Researcher: Which surface of the target, a bacterial HicA-family addiction module toxin, does this nanobody cover?

Target: MGRVGPLSSKEIELILTSKGFSLARQKGSHRVFRNNNGNIVVVPQSKSIPPGTIASIIRQSNLPRSLFESPQP

Starting nanobody: QVQLQESGGGSVQAGGSLRLSCVASGSTSDIVFMDWYRQAPGKQRELVAGIDTDGTAIYGDFVKGRFTISRDNAKNTVYLQMDSLKPEDTAVYYCAAYELSDDGYIRTYWGHGTQVTVSS

Predicted structure:
């Protein structure tokens, strides 16, 4: 049902922070988030992050894919 | 390239203290943070502590104030002060360093590890 569609970096970062990640570092257009389990997620700063990049973020975060899914019309 | 060398491991009685050091050498200017991990036999590697270049630290949940990570930027060295050691802390302790490229790729470097043994 849910599809990983484009999300903004702001939307992705809100999901990450709601699930225990904190901003650890920023370099250029990339922000690095970490949790206390050692997961590291790099979020490029963009108004629209493509699904392939979001899939990589999901893998890095070890969070459920459903948190990043949107309802299909 | 970055090379990491751990030192300071050894054997200690429960309740004792050790200080681990990790020296980074090579092309270190793009390292964004450095961590200590540990791995006991038959267990998964777990985060002990991490520190970024401005000195902000994170700790694994099991640390509970017993360990303190610190950094000396002039020496490219990170320390782990381990106090109130328990037999459960027995493990190989690894230093890790994380390089962030301009295109957003994280490269991870690992040291060879240093053994910590805590006897009861």
């Amino acid at each position: 049902m849910g599809r990983v569609g484009p999300l903004s970096s702001k939307e992705i970062e809100l999901i990450l922070t709601s699930k225990g990640f904190s901003l650890a570092r920023q370099k250029g257009s990339h922000r690095v988030f970490r949790n206390n389990n050692g997961n590291i997620v790099v979020v490029p700063q963009s108004k629209s992050i493509p699904p392939g990049t979001i899939a990589s973020i999901i893998r890095q975060s070890n969070l459920p894919r459903s948190l990043f899914e949107s309802p299909q019309p | 390239q970055v090379q990491l060398q751990e030192s300071g491991g050894g054997s200690v009685q429960a309740g004792g203290s050790l200080r681990l050091s990790c020296v980074a050498s090579g092309s270190t200017s793009d390292i964004v943070f450095m961590d200590w991990y540990r791995q006991a036999p038959g267990k998964q590697r777990e985060l002990v502590a991490g520190i970024d270049t401005d000195g902000t630290a994170i700790y694994g949940d099991f640390v509970k104030g017993r360990f303190t990570i610190s950094r000396d930027n002039a020496k490219n060295t990170v320390y782990l002060q381990m106090d109130s050691l328990k037999p459960e802390d027995t493990a190989v302790y690894y230093c890790a360093a994380y390089e962030l490229s301009d295109d957003g790729y994280i490269r991870t470097y690992w040291g060879h590890g240093t053994q910590v043994t805590v006897s009861s």

Modeller: It covers a set of strands and an adjoining loop. On the target, Val32, Ile40 and Val42 offer hydrophobic surface, while Arg25, Lys27 and Arg34 carry positive charge. Numbering is sequential along each chain, not an antibody scheme. All structures and outcomes here are predictions, with no measured affinities behind them.

Researcher: Each mutant is compared with the parent, the best nanobody so far. What about Val32 to Gln and Phe33 to Trp in its CDR1?

Modeller: The pair is predicted to be very harmful. In the parent, Val32 rests against target Arg25, and Phe33 against target Val32, Arg34 and Ile40. The mutant has no reliable pose; added polarity or bulk may suit this patch poorly.

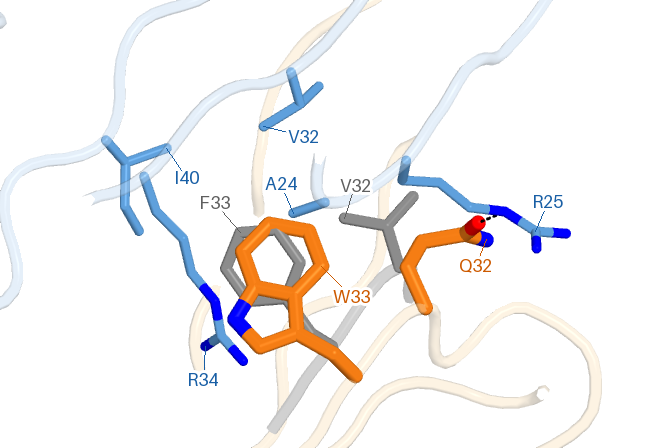
Phe33 to Trp and Val32 to Gln near target Arg25, Val32, Arg34 and Ile40, with old side chains gray, new ones orange and target residues blue. Here and below, any dashes link polar atoms that lie close in one sampled model; a bond that most other predictions lack is treated as absent in the text.

Researcher: And Val32 to Asp, with Gly104 to Val in CDR3?

Modeller: That underperforms in silico. Asp32 gives up target Arg25 and only grazes Lys27, while Val104 brushes target Thr53 instead of His30 and Val42. The nanobody shifts, losing its Asp30 salt bridge and the hydrogen bonds from its own Thr53 and Leu100.

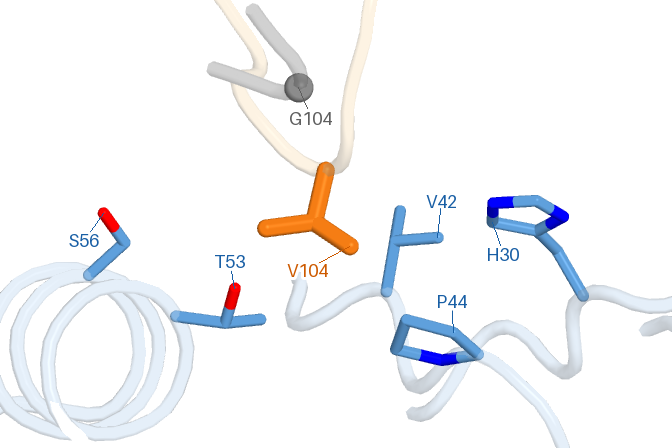
Gly104 to Val near target His30, Val42 and Thr53, with the old binder laid onto the new pose.

Researcher: What of Asp35 to Glu in CDR1 and Leu100 to Val in CDR3?

Modeller: The mutant is far less likely to bind, by the model. Asp35 normally forms a salt bridge with target Arg34, and Leu100 lies against target Lys27, making a backbone hydrogen bond too. No dependable pose remains. Both swaps keep the chemistry but alter reach, so length may matter.

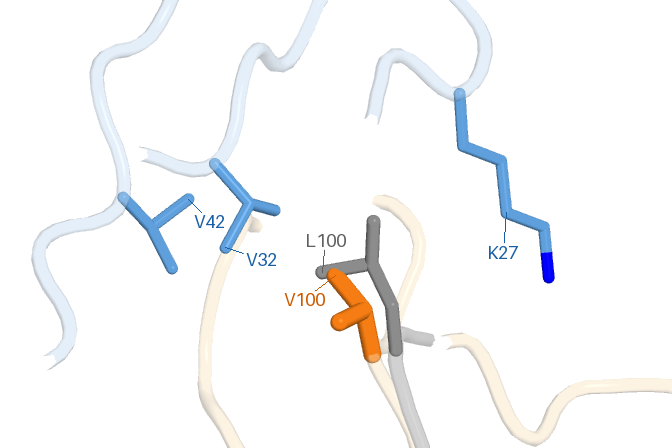
Leu100 to Val near target Lys27, Val32 and Val42, with the mutant laid onto the parent's pose.

Researcher: In CDR2, how about Gly50 to Tyr and Ile58 to Gln?

Modeller: They are predicted to be tolerated, without gain, so the parent stays. Gln58 loses isoleucine's contact with target Arg34, but Tyr50 covers Arg34, which glycine only skimmed, and Ala24, perhaps compensating. Binder Asp54 gains a salt bridge to target Arg25, while Phe33 leaves target Ile40.

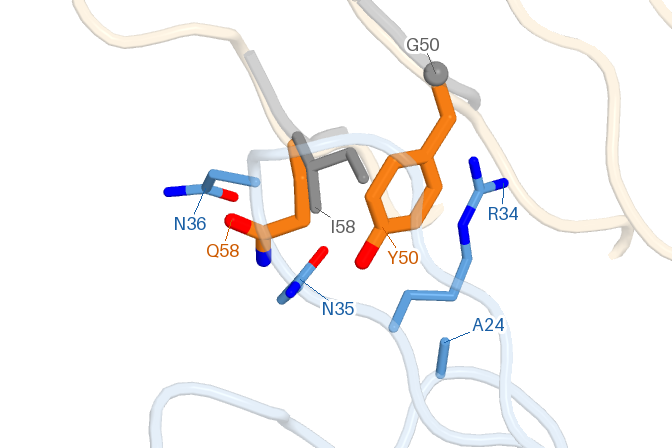
Ile58 to Gln and Gly50 to Tyr near target Ala24, Arg34 and Asn36.

Researcher: Phe33 to Asp with Ile58 to Asn?

Modeller: This is predicted to be severely damaging, with no convincing placement. Both original side chains lean on target Arg34. Aspartate could in principle pair with arginine, but small polar groups probably cannot replace hydrophobic packing, including Phe33's against target Val32 and Ile40.

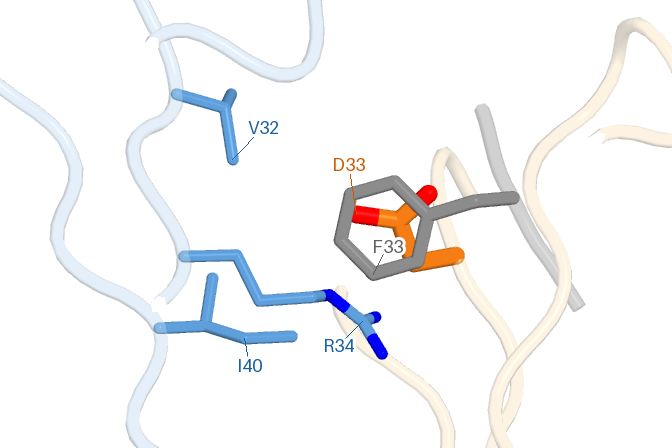
Phe33 to Asp near target Val32, Arg34 and Ile40.

Researcher: Ile58 to Thr with Leu100 to Tyr?

Modeller: It underperforms badly in silico, and its pose is unresolved. Threonine offers target Arg34 less hydrophobic surface, and tyrosine may be too large for leucine's place against target Lys27. Either could be responsible.

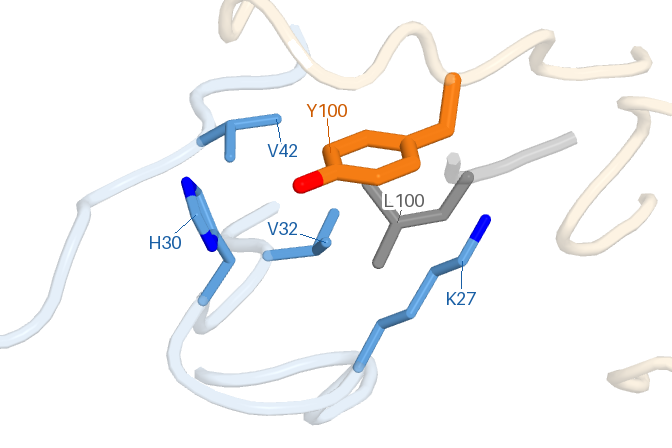
Leu100 to Tyr near target Lys27, His30, Val32 and Val42.

Researcher: Phe33 to Met with Leu100 to Ile?

Modeller: These are predicted to be harmless, though no better, and are not kept. Met33 retains target Val32, Arg34 and Ile40. Ile100 preserves both interactions with target Lys27 and adds target Val32. Hydrophobic groups of similar size apparently suffice, even without a ring.

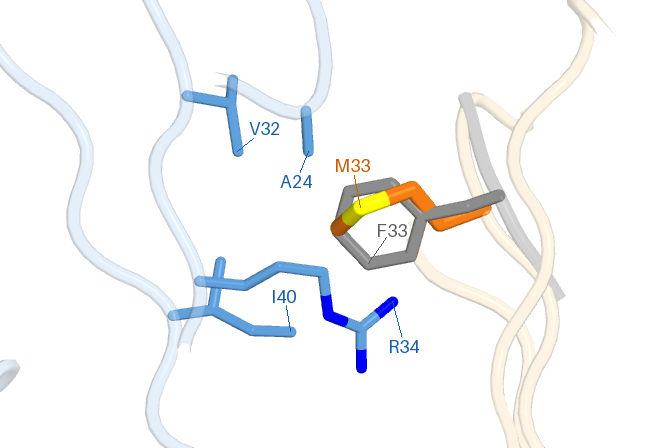
Phe33 to Met near target Ala24, Val32, Arg34 and Ile40.

Researcher: Asp30 to Val in CDR1, with Asp52 to Tyr in CDR2?

Modeller: By the model, that is less likely to bind, and no pose is trustworthy. Valine cannot make Asp30's salt bridge to target Lys27, and tyrosine adds bulk where Asp52 just brushed target Ala24. Shedding negative charge may also hurt against this positive surface.

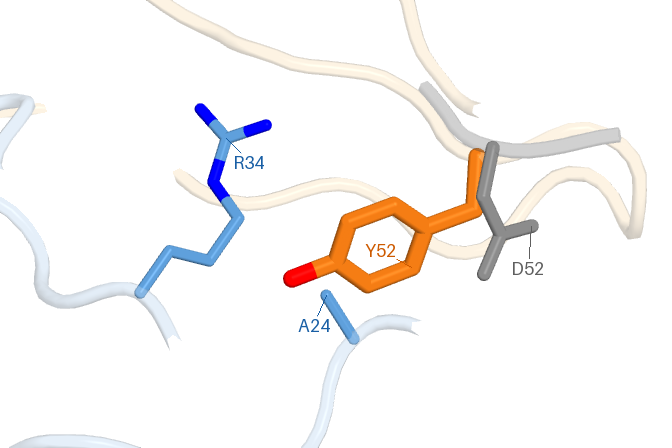
Asp52 to Tyr near target Ala24 and Arg34.

Researcher: Phe33 to Asp, now with Asp103 to Gln in CDR3?

Modeller: The prediction is strongly harmful, with no credible pose. Asp103 only skims target His30, whereas Phe33 is central. Both Asp33 mutants fare similarly, which suggests charge is unwelcome beside target Val32 and Ile40, although neither isolates it.

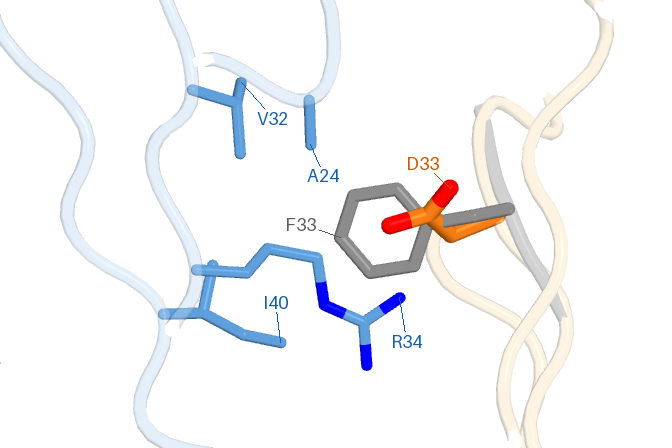
Phe33 to Asp near target Val32, Arg34 and Ile40, with the mutant laid onto the parent's pose.

Researcher: Val32 to Ile with Asp103 to Ala?

Modeller: This outperforms the parent in silico and replaces it. Ile32 keeps target Arg25 and, being a carbon larger, also reaches target Val32. Ala103 grazes target His30 as aspartate did. The extra packing is a plausible explanation.

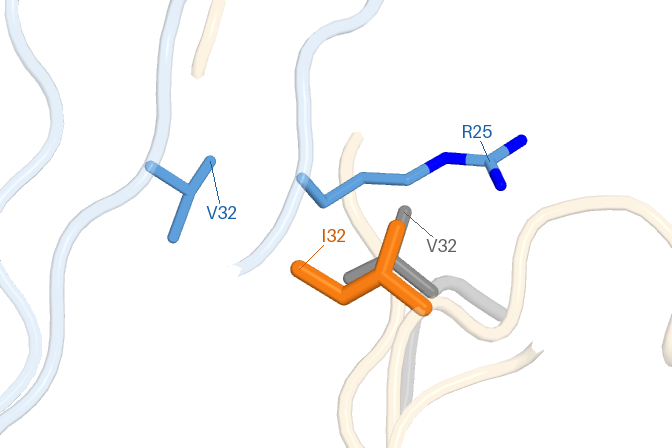
Val32 to Ile near target Arg25 and Val32.

Researcher: Asp30 to Gly with Gly104 to Ser?

Modeller: The pair is predicted to be damaging. Ser104 gains packing and a hydrogen bond with target His30, but Gly30 forfeits the salt bridge to target Lys27, and Leu100 loses the contact it has in this parent with target Val32. The gains apparently do not cover the losses.

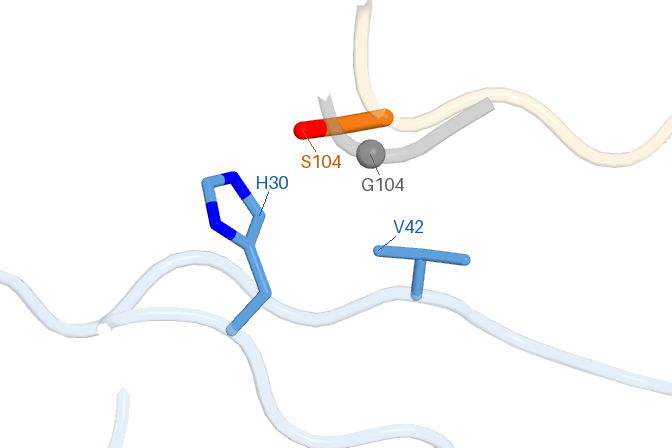
Gly104 to Ser near target His30 and Val42.

Researcher: Tyr59 to Val in CDR2, with Gly104 to Trp?

Modeller: This mutant is less likely to bind, by the model. Val59 drops tyrosine's faint contact with target Asn36. Trp104 settles against target His30, but binder Asp102 loses its salt bridge to target Lys27. CDR3 may need glycine's flexibility, though every swap there comes with another.

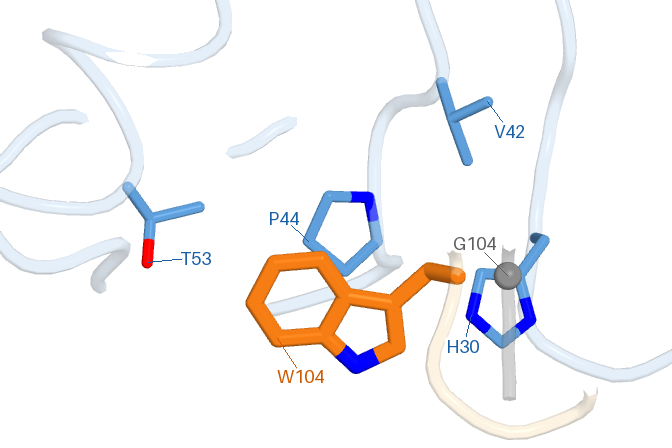
Gly104 to Trp near target His30, Val42 and Thr53.

Researcher: Asp102 to Pro with Ala103 to Asp?

Modeller: That is predicted to be tolerated, leaving the parent in place. Pro102 gives up the bridge to target Lys27 and only brushes target His30, as residue 103 does before and after. The bridge therefore seems dispensable, at least with an aspartate next door.

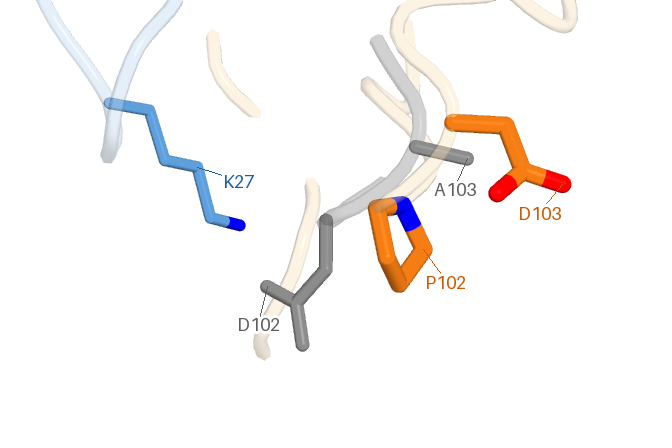
Asp102 to Pro and Ala103 to Asp near target Lys27.

Researcher: Ile32 to Tyr with Ile58 to Gln?

Modeller: It underperforms by a wide margin in silico, without a settled pose. Tyrosine may not fit isoleucine's place against target Arg25 and Val32. Gln58 was tolerated earlier, but with Tyr50 covering target Arg34, so it remains a suspect too.

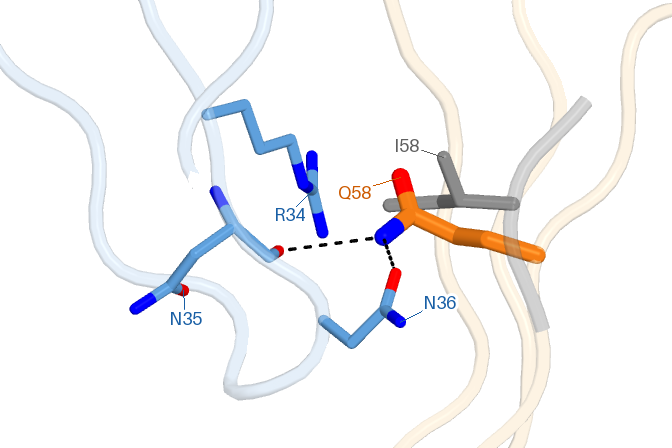
Ile58 to Gln near target Arg34, Asn35 and Asn36.

Researcher: In CDR3, Ile106 to Leu with Arg107 to Lys?

Modeller: These are predicted to be helpful and are carried forward. Leu106 keeps target Ile40 but releases Val42, which binder Leu100 takes up in place of target Val32. Phe33 gains target Arg25. Neither residue at 107 holds a steady contact, so the benefit may come from rearranged packing.

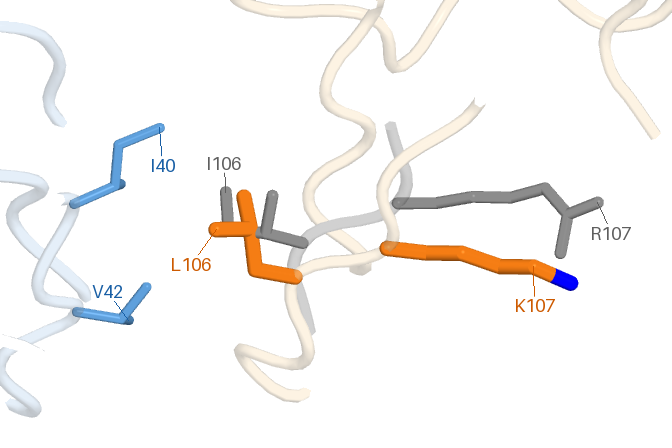
Ile106 to Leu and Arg107 to Lys near target Ile40 and Val42.

Researcher: Thr53 to Val in CDR2, with Leu106 to Gln?

Modeller: The prediction is harmless, with no advantage, so the parent stands. Val53 lacks the hydroxyl to hydrogen-bond with target Arg25, and Phe33 leaves that arginine too, but binder Asp52 forms a salt bridge to it, possibly compensating. Gln106 trades target Ile40 for Val42.

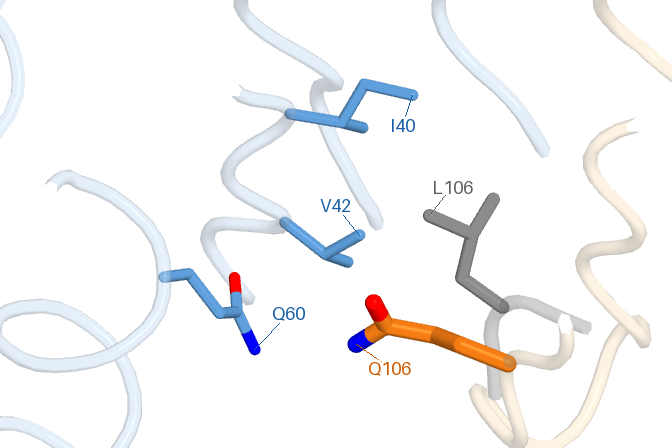
Leu106 to Gln near target Ile40, Val42 and Gln60.

Researcher: Tyr98 to His in CDR3, with Lys107 to Thr?

Modeller: By the model, this is more likely to bind, and it becomes the parent. His98 lies against target Ile40 as tyrosine did, residue 107 still has no lasting contact, and Phe33 loses target Arg25. The contacts don't explain the gain; removing a positive charge may help against this basic surface.

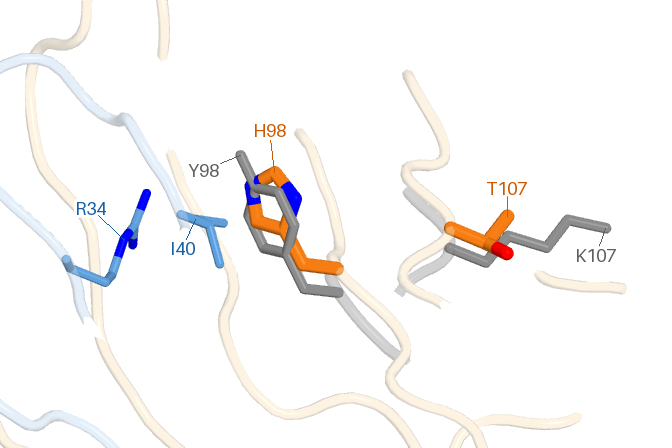
Tyr98 to His and Lys107 to Thr near target Arg34 and Ile40.

Researcher: Gly50 to Ser, with Ser101 to Gly in CDR3?

Modeller: That is predicted to be harmful. Ser50 turns a glancing contact with target Arg34 into a hydrogen bond, while Gly101 grazes target Lys27 as serine did. Asp102's bridge to that lysine disappears, but its loss was tolerated before, so the cause is uncertain.

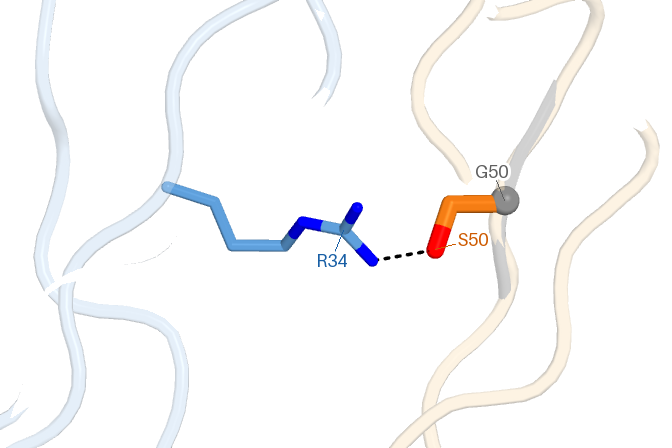
Gly50 to Ser near target Arg34.

Researcher: Which design is best overall?

Modeller: The one carrying Ile32, His98, Ala103, Leu106 and Thr107. It far outperforms the starting nanobody in silico, with moderate confidence in its predicted interface.

Its sequence: QVQLQESGGGSVQAGGSLRLSCVASGSTSDIIFMDWYRQAPGKQRELVAGIDTDGTAIYGDFVKGRFTISRDNAKNTVYLQMDSLKPEDTAVYYCAAHELSDAGYLTTYWGHGTQVTVSS

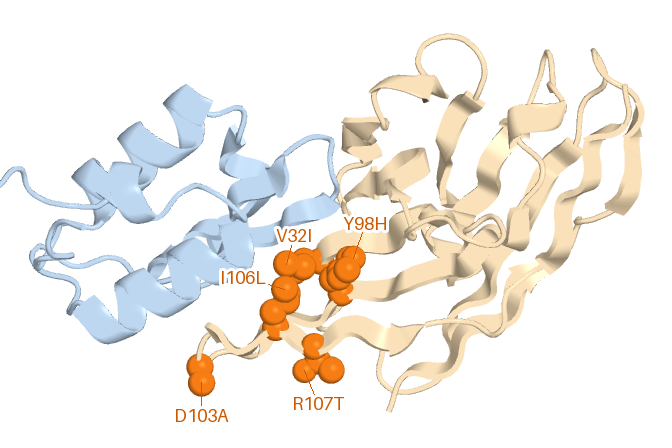
The whole final complex, with the target pale blue, the binder pale orange and side chains differing from the start as orange spheres.

Researcher: What does this target want from a binder?

Modeller: The predictions favor well-fitted hydrophobic side chains flanked by acidic ones. On the binder, that means isoleucine at 32 against target Arg25 and Val32, phenylalanine or methionine at 33 over target Val32, Arg34 and Ile40, and leucine or isoleucine at 100 beside target Lys27. His98 and Leu106 cover target Ile40, and Ile58 covers Arg34.

Binder Asp30 and Asp35 pair with target Lys27 and Arg34, while Asp102 and Thr53 seem more negotiable. Framework Tyr37 hydrogen-bonds to the target's Gly38 backbone and Leu47 rests on the adjoining loop, though neither is varied.

Since the swaps come in pairs, individual effects remain inferences. Still, the predictions argue against polar or oversized residues at binder positions 32 and 33, large size changes at 100, and replacing Asp30 or Gly104.